# Editing an antibody Fv against a mycobacterial PASTA domain

An arginine on a loop of the target, a PASTA domain-containing protein from Mycobacteriaceae, meets a pair of acidic side chains from the antibody's light variable domain (VL). Elsewhere in the site, a helix and its neighboring loops face the heavy variable domain (VH). All structures here are computed, and every statement about binding is a prediction drawn from the modeled interface rather than a measurement.

Target sequence: MAPTRTVTAHPQAVIVMPELRGMYWTDAEPALRTLGWTGVLSKAPDLPNSPYRKNQIAAQIPAPGQVIAGDAVITLQFAN

Starting design: VH: EVQLVQSGAEVKKPGSSVKVSCKASGGNFNKNKFSWVRQAPGQGLEWMGAIMPLFNFTNYAQKFQGRVTITADESTSTAYMELSSLRSEDTAVYYCARGRLDSRYFDYWGQGTLVTVSS VL: NFMLTQPHSVSESPGKTVTISCTRSSGSITSGDVQWYQQRPGSAPTTVIYENSKLRSGVPDRFSGSIDSSSNSASLTISGLKTEDEADYYCQSLLDPGLTNVFGGGTKLTVL

This is the structural model for those sequences.
Amino acid sequence: MAPTRTVTAHPQAVIVMPELRGMYWTDAEPALRTLGWTGVLSKAPDLPNSPYRKNQIAAQIPAPGQVIAGDAVITLQFAN
Amino acid sequence: EVQLVQSGAEVKKPGSSVKVSCKASGGNFNKNKFSWVRQAPGQGLEWMGAIMPLFNFTNYAQKFQGRVTITADESTSTAYMELSSLRSEDTAVYYCARGRLDSRYFDYWGQGTLVTVSS
Amino acid sequence: NFMLTQPHSVSESPGKTVTISCTRSSGSITSGDVQWYQQRPGSAPTTVIYENSKLRSGVPDRFSGSIDSSSNSASLTISGLKTEDEADYYCQSLLDPGLTNVFGGGTKLTVL
Repeated sequence: MAPTRTVTAHPQAVIVMPELRGMYWTDAEPALRTLGWTGVLSKAPDLPNSPYRKNQIAAQIPAPGQVIAGDAVITLQFAN
Repeated sequence: EVQLVQSGAEVKKPGSSVKVSCKASGGNFNKNKFSWVRQAPGQGLEWMGAIMPLFNFTNYAQKFQGRVTITADESTSTAYMELSSLRSEDTAVYYCARGRLDSRYFDYWGQGTLVTVSS
Repeated sequence: NFMLTQPHSVSESPGKTVTISCTRSSGSITSGDVQWYQQRPGSAPTTVIYENSKLRSGVPDRFSGSIDSSSNSASLTISGLKTEDEADYYCQSLLDPGLTNVFGGGTKLTVL
């Protein structure tokens, strides 16, 4: 009977997802890293005909106010 | 209406520190970034650094790295700039300036704070 | 990093037109927005032009801003000069990435 391997999860910092819409990634990324985010960006296709200026964040997942893990994937859509 | 009100003038000795405050009213403090800009007598505007209070994220001009500390207190809607190891060439008017997180320009300026460093 | 170079001073008569240049030393002038600030003696700066050419509310439409990519420069133009326009003028742009802002050296406008 082989012993069950126990994986101990380290406590991860949790982040309350901020409002990023209207920011540029060059400000948003260092801000997220300062909050303790260590994950990766998933970039959605650009949004045409947006009220946002070119390269502003137009949409985000997770939504503002949601609690996320520090290593969560964040998905952003940028205005074209 | 948005207003930025700064702390009063200060006279300091060389080697000391100064901390200038900038109280913001009439807007959402966390939807803005705050810069500190100084102007020596007869000289131009010099950007020192900035903070995004929502993130507690700061960036400093290389010239001031290690001497300047910018902080913010959301509960009082106040940004602070502290400059250490003062010298006579730090005599200047220090301005705070605000820009929205979704913009690339300053939309409001404080009235300025004169800091005089004299021996 | 880059510098923004402005003439130290310009002068012109009331009713005339003046143009103040702002030349970027490296990288394209089009890679960041250019702002213009007016500073009257003894006062804090105020924004007159933002996002290259947009006029701040309350600023007379005789103020205008433009970009010239071929000379890698921005310009502030003031037509119909008035004595009240006598001030220092600063251009400013954002260095990518981050919060970093670059100011031009400033131009003293004298209205003779």

Numbering runs sequentially along each chain, and antibody residues are marked VH or VL. Each design is compared with the template, the best design so far.

## VH Phe55 to Leu and VH Asn56 to Asp

Changing VH Phe55 to Leu and VH Asn56 to Asp, both in CDR-H2, gives a design predicted to bind worse. In the template, the phenyl ring rests against target Pro18, Met23, Ala31 and Leu35, while the asparagine grazes target Thr34. The variant cannot be placed reliably, and neither edit can be blamed alone.

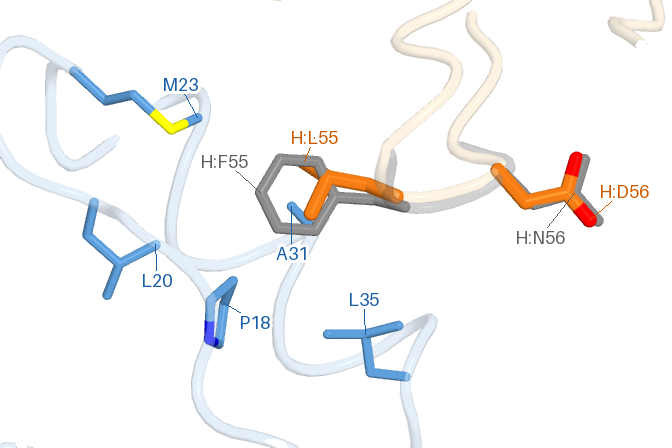
VH Phe55 to Leu and VH Asn56 to Asp are overlaid on the template's pose, with old side chains gray, new ones orange, and target Pro18, Leu20, Met23, Ala31 and Leu35 blue. The close-ups each come from a single predicted structure, whose polar contacts are dashed; only those that persist from model to model count as bonds in the text.

## VL Asp33 to Ser

Editing VL Asp33 to Ser in CDR-L1 worsens predicted binding. The aspartate forms a salt bridge with target Arg53, which neutral serine cannot do. That loss is the likely cause, although the variant's position on the target is uncertain.

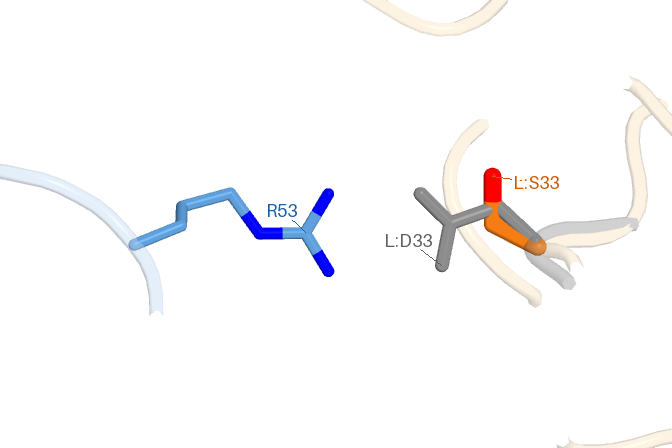
VL Asp33 to Ser is overlaid on the template's pose beside target Arg53.

## VH Leu54 to Glu

With VH Leu54 changed to Glu in CDR-H2, the design is predicted to bind far better and becomes the template. The leucine has no consistent target contact, and the glutamate only brushes target Pro18, so contacts do not explain so large a gain. A polar side chain may simply suit this edge of the interface.

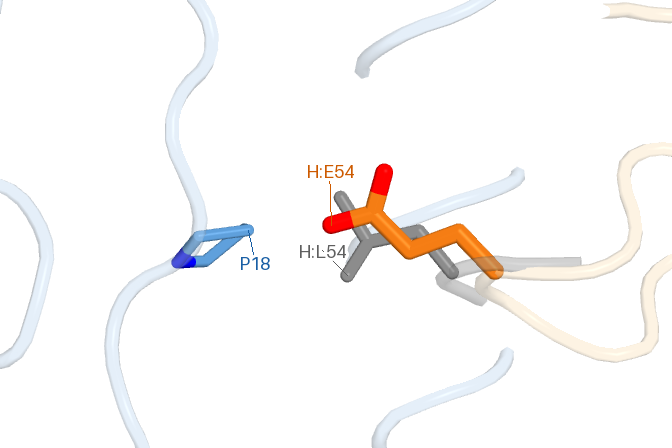
VH Leu54 to Glu is shown near target Pro18.

## VH Phe55 to Tyr

The edit of VH Phe55 to Tyr makes predicted binding far worse. Phenylalanine lies against target Pro18, Met23, Ala31 and Leu35, whereas the tyrosine design yields no trustworthy placement. Burying a hydroxyl without a hydrogen-bond partner is costly, which may be the difficulty in this nonpolar patch.

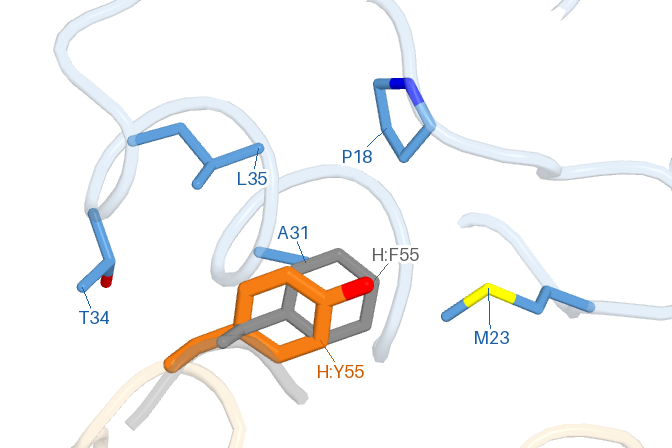
VH Phe55 to Tyr appears with target Pro18, Met23, Ala31, Thr34 and Leu35.

## VH Asp102 to Thr

In CDR-H3, changing VH Asp102 to Thr improves predicted binding, and the edit is carried forward. Both residues sit against target Gly22 and form a backbone hydrogen bond with target Gln56. With contacts unchanged, one possible explanation is that a small neutral side chain sheds water more easily than a carboxylate.

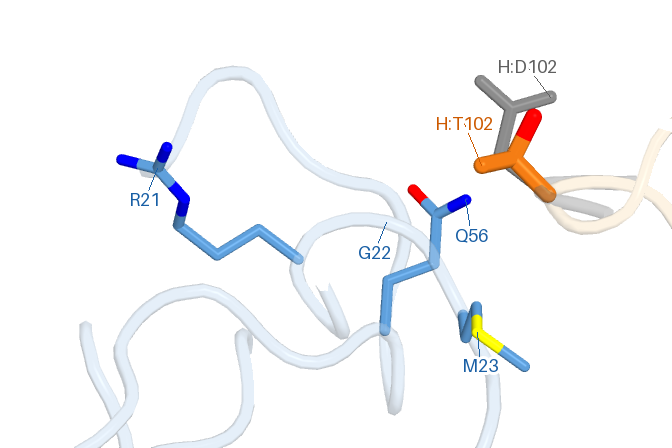
VH Asp102 to Thr is shown with target Arg21, Gly22, Met23 and Gln56.

## VH Thr102 to Gln

Taking VH Thr102 to Gln produces a design predicted to bind worse, so threonine stays. The contact with target Gly22 and the backbone hydrogen bond to target Gln56 both persist. Since glutamine is also neutral, threonine's advantage may depend on its compact, branched shape.

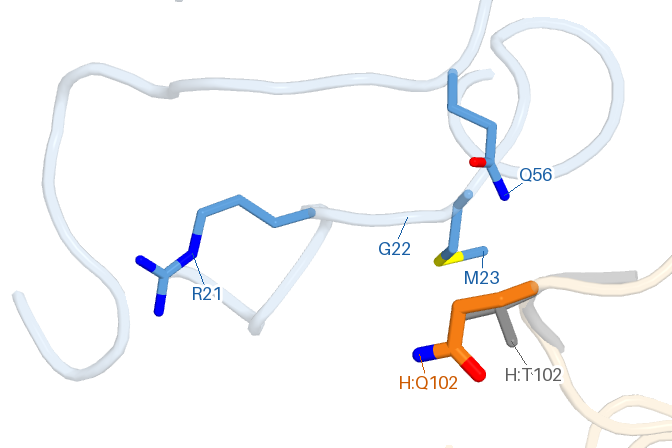
VH Thr102 to Gln is drawn beside target Arg21, Gly22, Met23 and Gln56.

## VH Phe55 to Tyr alongside VH Thr102

On the current template, VH Phe55 to Tyr is again predicted to bind far worse. Here the tyrosine can be placed: it keeps target Ala31 and Leu35 and adds a backbone hydrogen bond to target Thr34, but loses target Pro18 and Met23. The new bond apparently cannot make up for a poorer nonpolar fit.

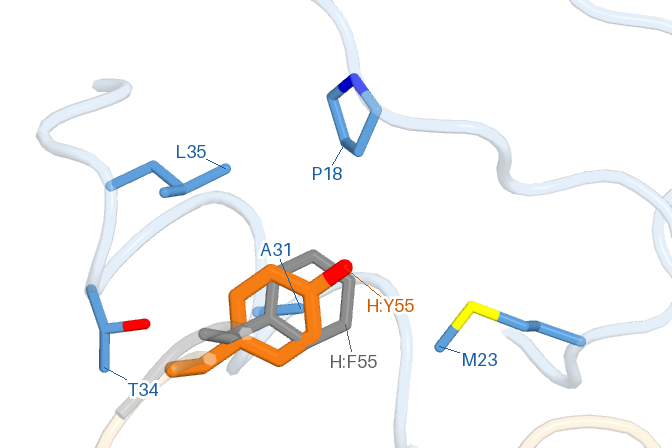
VH Phe55 to Tyr is shown among target Pro18, Met23, Ala31, Thr34 and Leu35.

## VH Asn56 to Gly and VL Pro97 to Asp

A design combining VH Asn56 to Gly with VL Pro97 to Asp, in CDR-L3, is predicted to bind better and becomes the template. Before and after, these positions only skim target Thr34 and Thr26, respectively. Elsewhere, VH Arg104 gains a hydrogen bond to target Thr26, while VH Met52 loses contact with target Ala31. Adding glycine and removing proline both free the backbone, so the loops may settle differently, but neither edit can be credited alone.

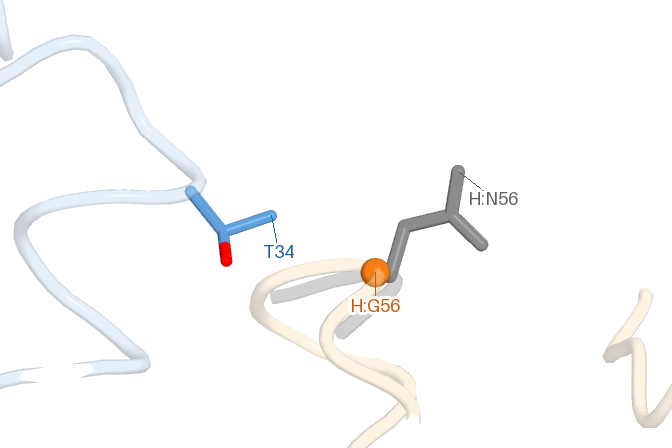
VH Asn56 to Gly is shown next to target Thr34.

## VH Phe55 to Thr

Predicted binding is far worse after editing VH Phe55 to Thr. In this template the ring contacts target Pro18, Ala31 and Leu35, while threonine reaches only the latter two. It is probably too small to span the patch from helix to loop.

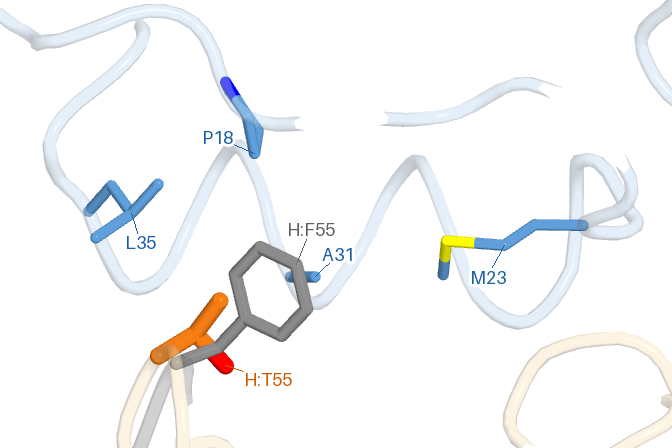
VH Phe55 to Thr appears with target Pro18, Met23, Ala31 and Leu35.

## VH Phe57 to Gly

Changing VH Phe57 to Gly in CDR-H2 leaves a design predicted to bind far worse. The ring lies over target Pro30 and Thr34, a helical turn apart, whereas glycine retains only a faint contact with that threonine. VH Met52 regains target Ala31, but this seems a poor substitute for the lost surface.

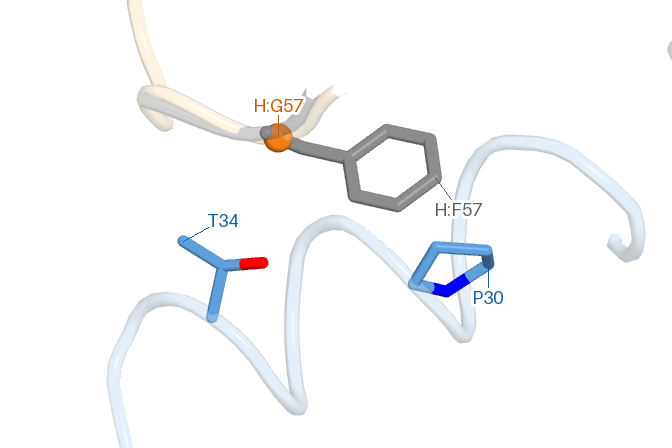
VH Phe57 to Gly is drawn with target Pro30 and Thr34.

## VH Phe55 to Asn

The design carrying VH Phe55 to Asn is predicted to bind far worse. It gives up the ring that meets target Pro18, Ala31 and Leu35, and its own contacts cannot be assigned with confidence. A short polar amide is presumably a poor match for these hydrocarbon side chains.

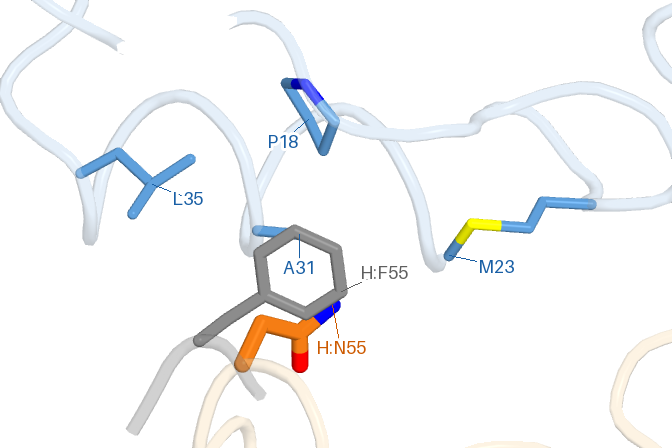
VH Phe55 to Asn is shown with target Pro18, Met23, Ala31 and Leu35.

## VH Glu54 to Gln

Editing VH Glu54 to Gln leaves predicted binding about the same, and the template keeps glutamate. Either residue just grazes target Pro18. This suggests that the advantage over leucine comes from polarity or shape and does not require a negative charge.

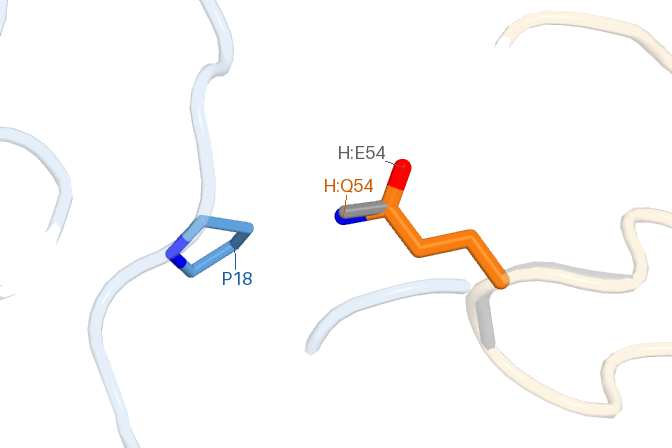
VH Glu54 to Gln appears beside target Pro18.

## VH Met52 to Tyr and VL Glu51 to Gln

Together, VH Met52 to Tyr in CDR-H2 and VL Glu51 to Gln in CDR-L2 make little difference to predicted binding, and neither is kept. Tyrosine preserves methionine's contact with target Asp27 and adds a hydrogen bond to it, while VH Phe57 gains contact with target Ala31. Glutamine still lies against target Arg53 but loses the salt bridge. Gain and loss may cancel, or both may be small.

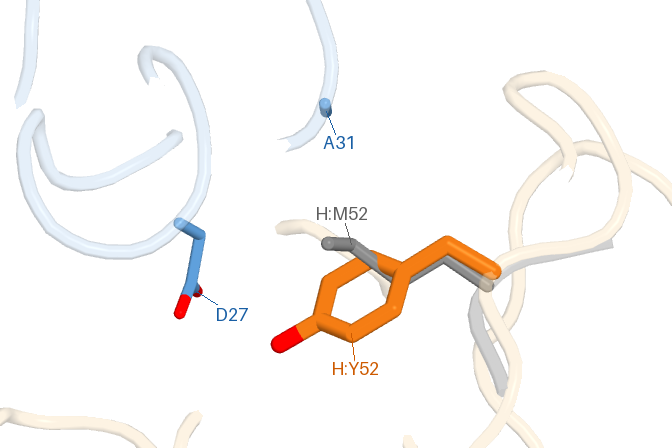
VH Met52 to Tyr is shown with target Asp27 and Ala31.

## VH Phe57 to Arg and VL Gly98 to Ala

Pairing VH Phe57 to Arg with VL Gly98 to Ala, in CDR-L3, gives far worse predicted binding. Arginine keeps the ring's contacts with target Pro30 and Thr34. Alanine presses against target Thr26, where glycine only brushes target Thr26 and Asp27, and VH Met52 regains target Ala31. These contacts do not explain the drop. Charge on the helix face or crowding in CDR-L3 could contribute, but the effects cannot be separated.

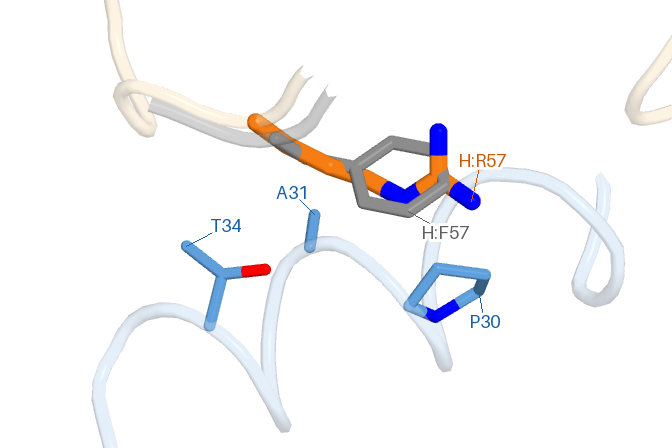
VH Phe57 to Arg is drawn near target Pro30, Ala31 and Thr34.

## VL Lys54 to Gln

With VL Lys54 changed to Gln in CDR-L2, the design is predicted to bind about as well as the template, which stays. Lysine puts a positive charge near target Arg53, while glutamine makes no lasting target contact. Any repulsion relieved seems minor, perhaps because nearby acidic residues already offset it.

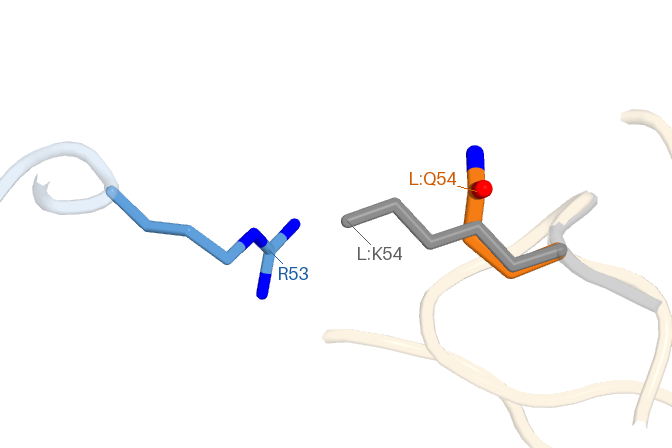
VL Lys54 to Gln is shown beside target Arg53.

## The resulting design

The best design in the series carries VH Leu54 to Glu, VH Asn56 to Gly, VH Asp102 to Thr and VL Pro97 to Asp. It is predicted to bind far better than the start, and its interface is modeled with confidence.

Final design: VH: EVQLVQSGAEVKKPGSSVKVSCKASGGNFNKNKFSWVRQAPGQGLEWMGAIMPEFGFTNYAQKFQGRVTITADESTSTAYMELSSLRSEDTAVYYCARGRLTSRYFDYWGQGTLVTVSS VL: NFMLTQPHSVSESPGKTVTISCTRSSGSITSGDVQWYQQRPGSAPTTVIYENSKLRSGVPDRFSGSIDSSSNSASLTISGLKTEDEADYYCQSLLDDGLTNVFGGGTKLTVL

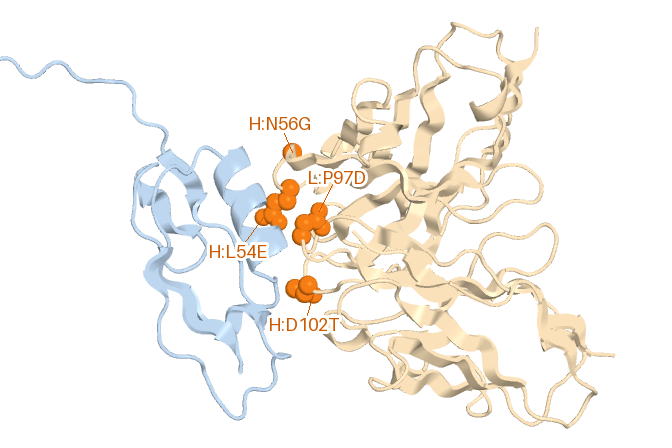
The whole final complex shows the target in pale blue, the antibody in pale orange, and side chains that differ from the start as orange spheres.

## What this target wants from a binder

The predictions favor phenylalanine at VH 55, against target Pro18, Ala31 and Leu35, and at VH 57, over target Pro30 and Thr34. Around this nonpolar core, the model pairs opposite charges: VL Asp33 and VL Glu51 with target Arg53, and VH Lys33 with target Asp27. VH Arg104 adds contacts with target Tyr24 and Thr26, although neither it nor VH Lys33 is varied here.

The predicted gains come from positions with modest contacts. They favor a polar glutamate or glutamine at VH 54, a compact threonine at VH 102, and VH Gly56 together with VL Asp97. The predictions argue against smaller or more polar side chains at VH 55, even tyrosine, against removing the ring at VH 57, and against giving up the aspartate at VL 33.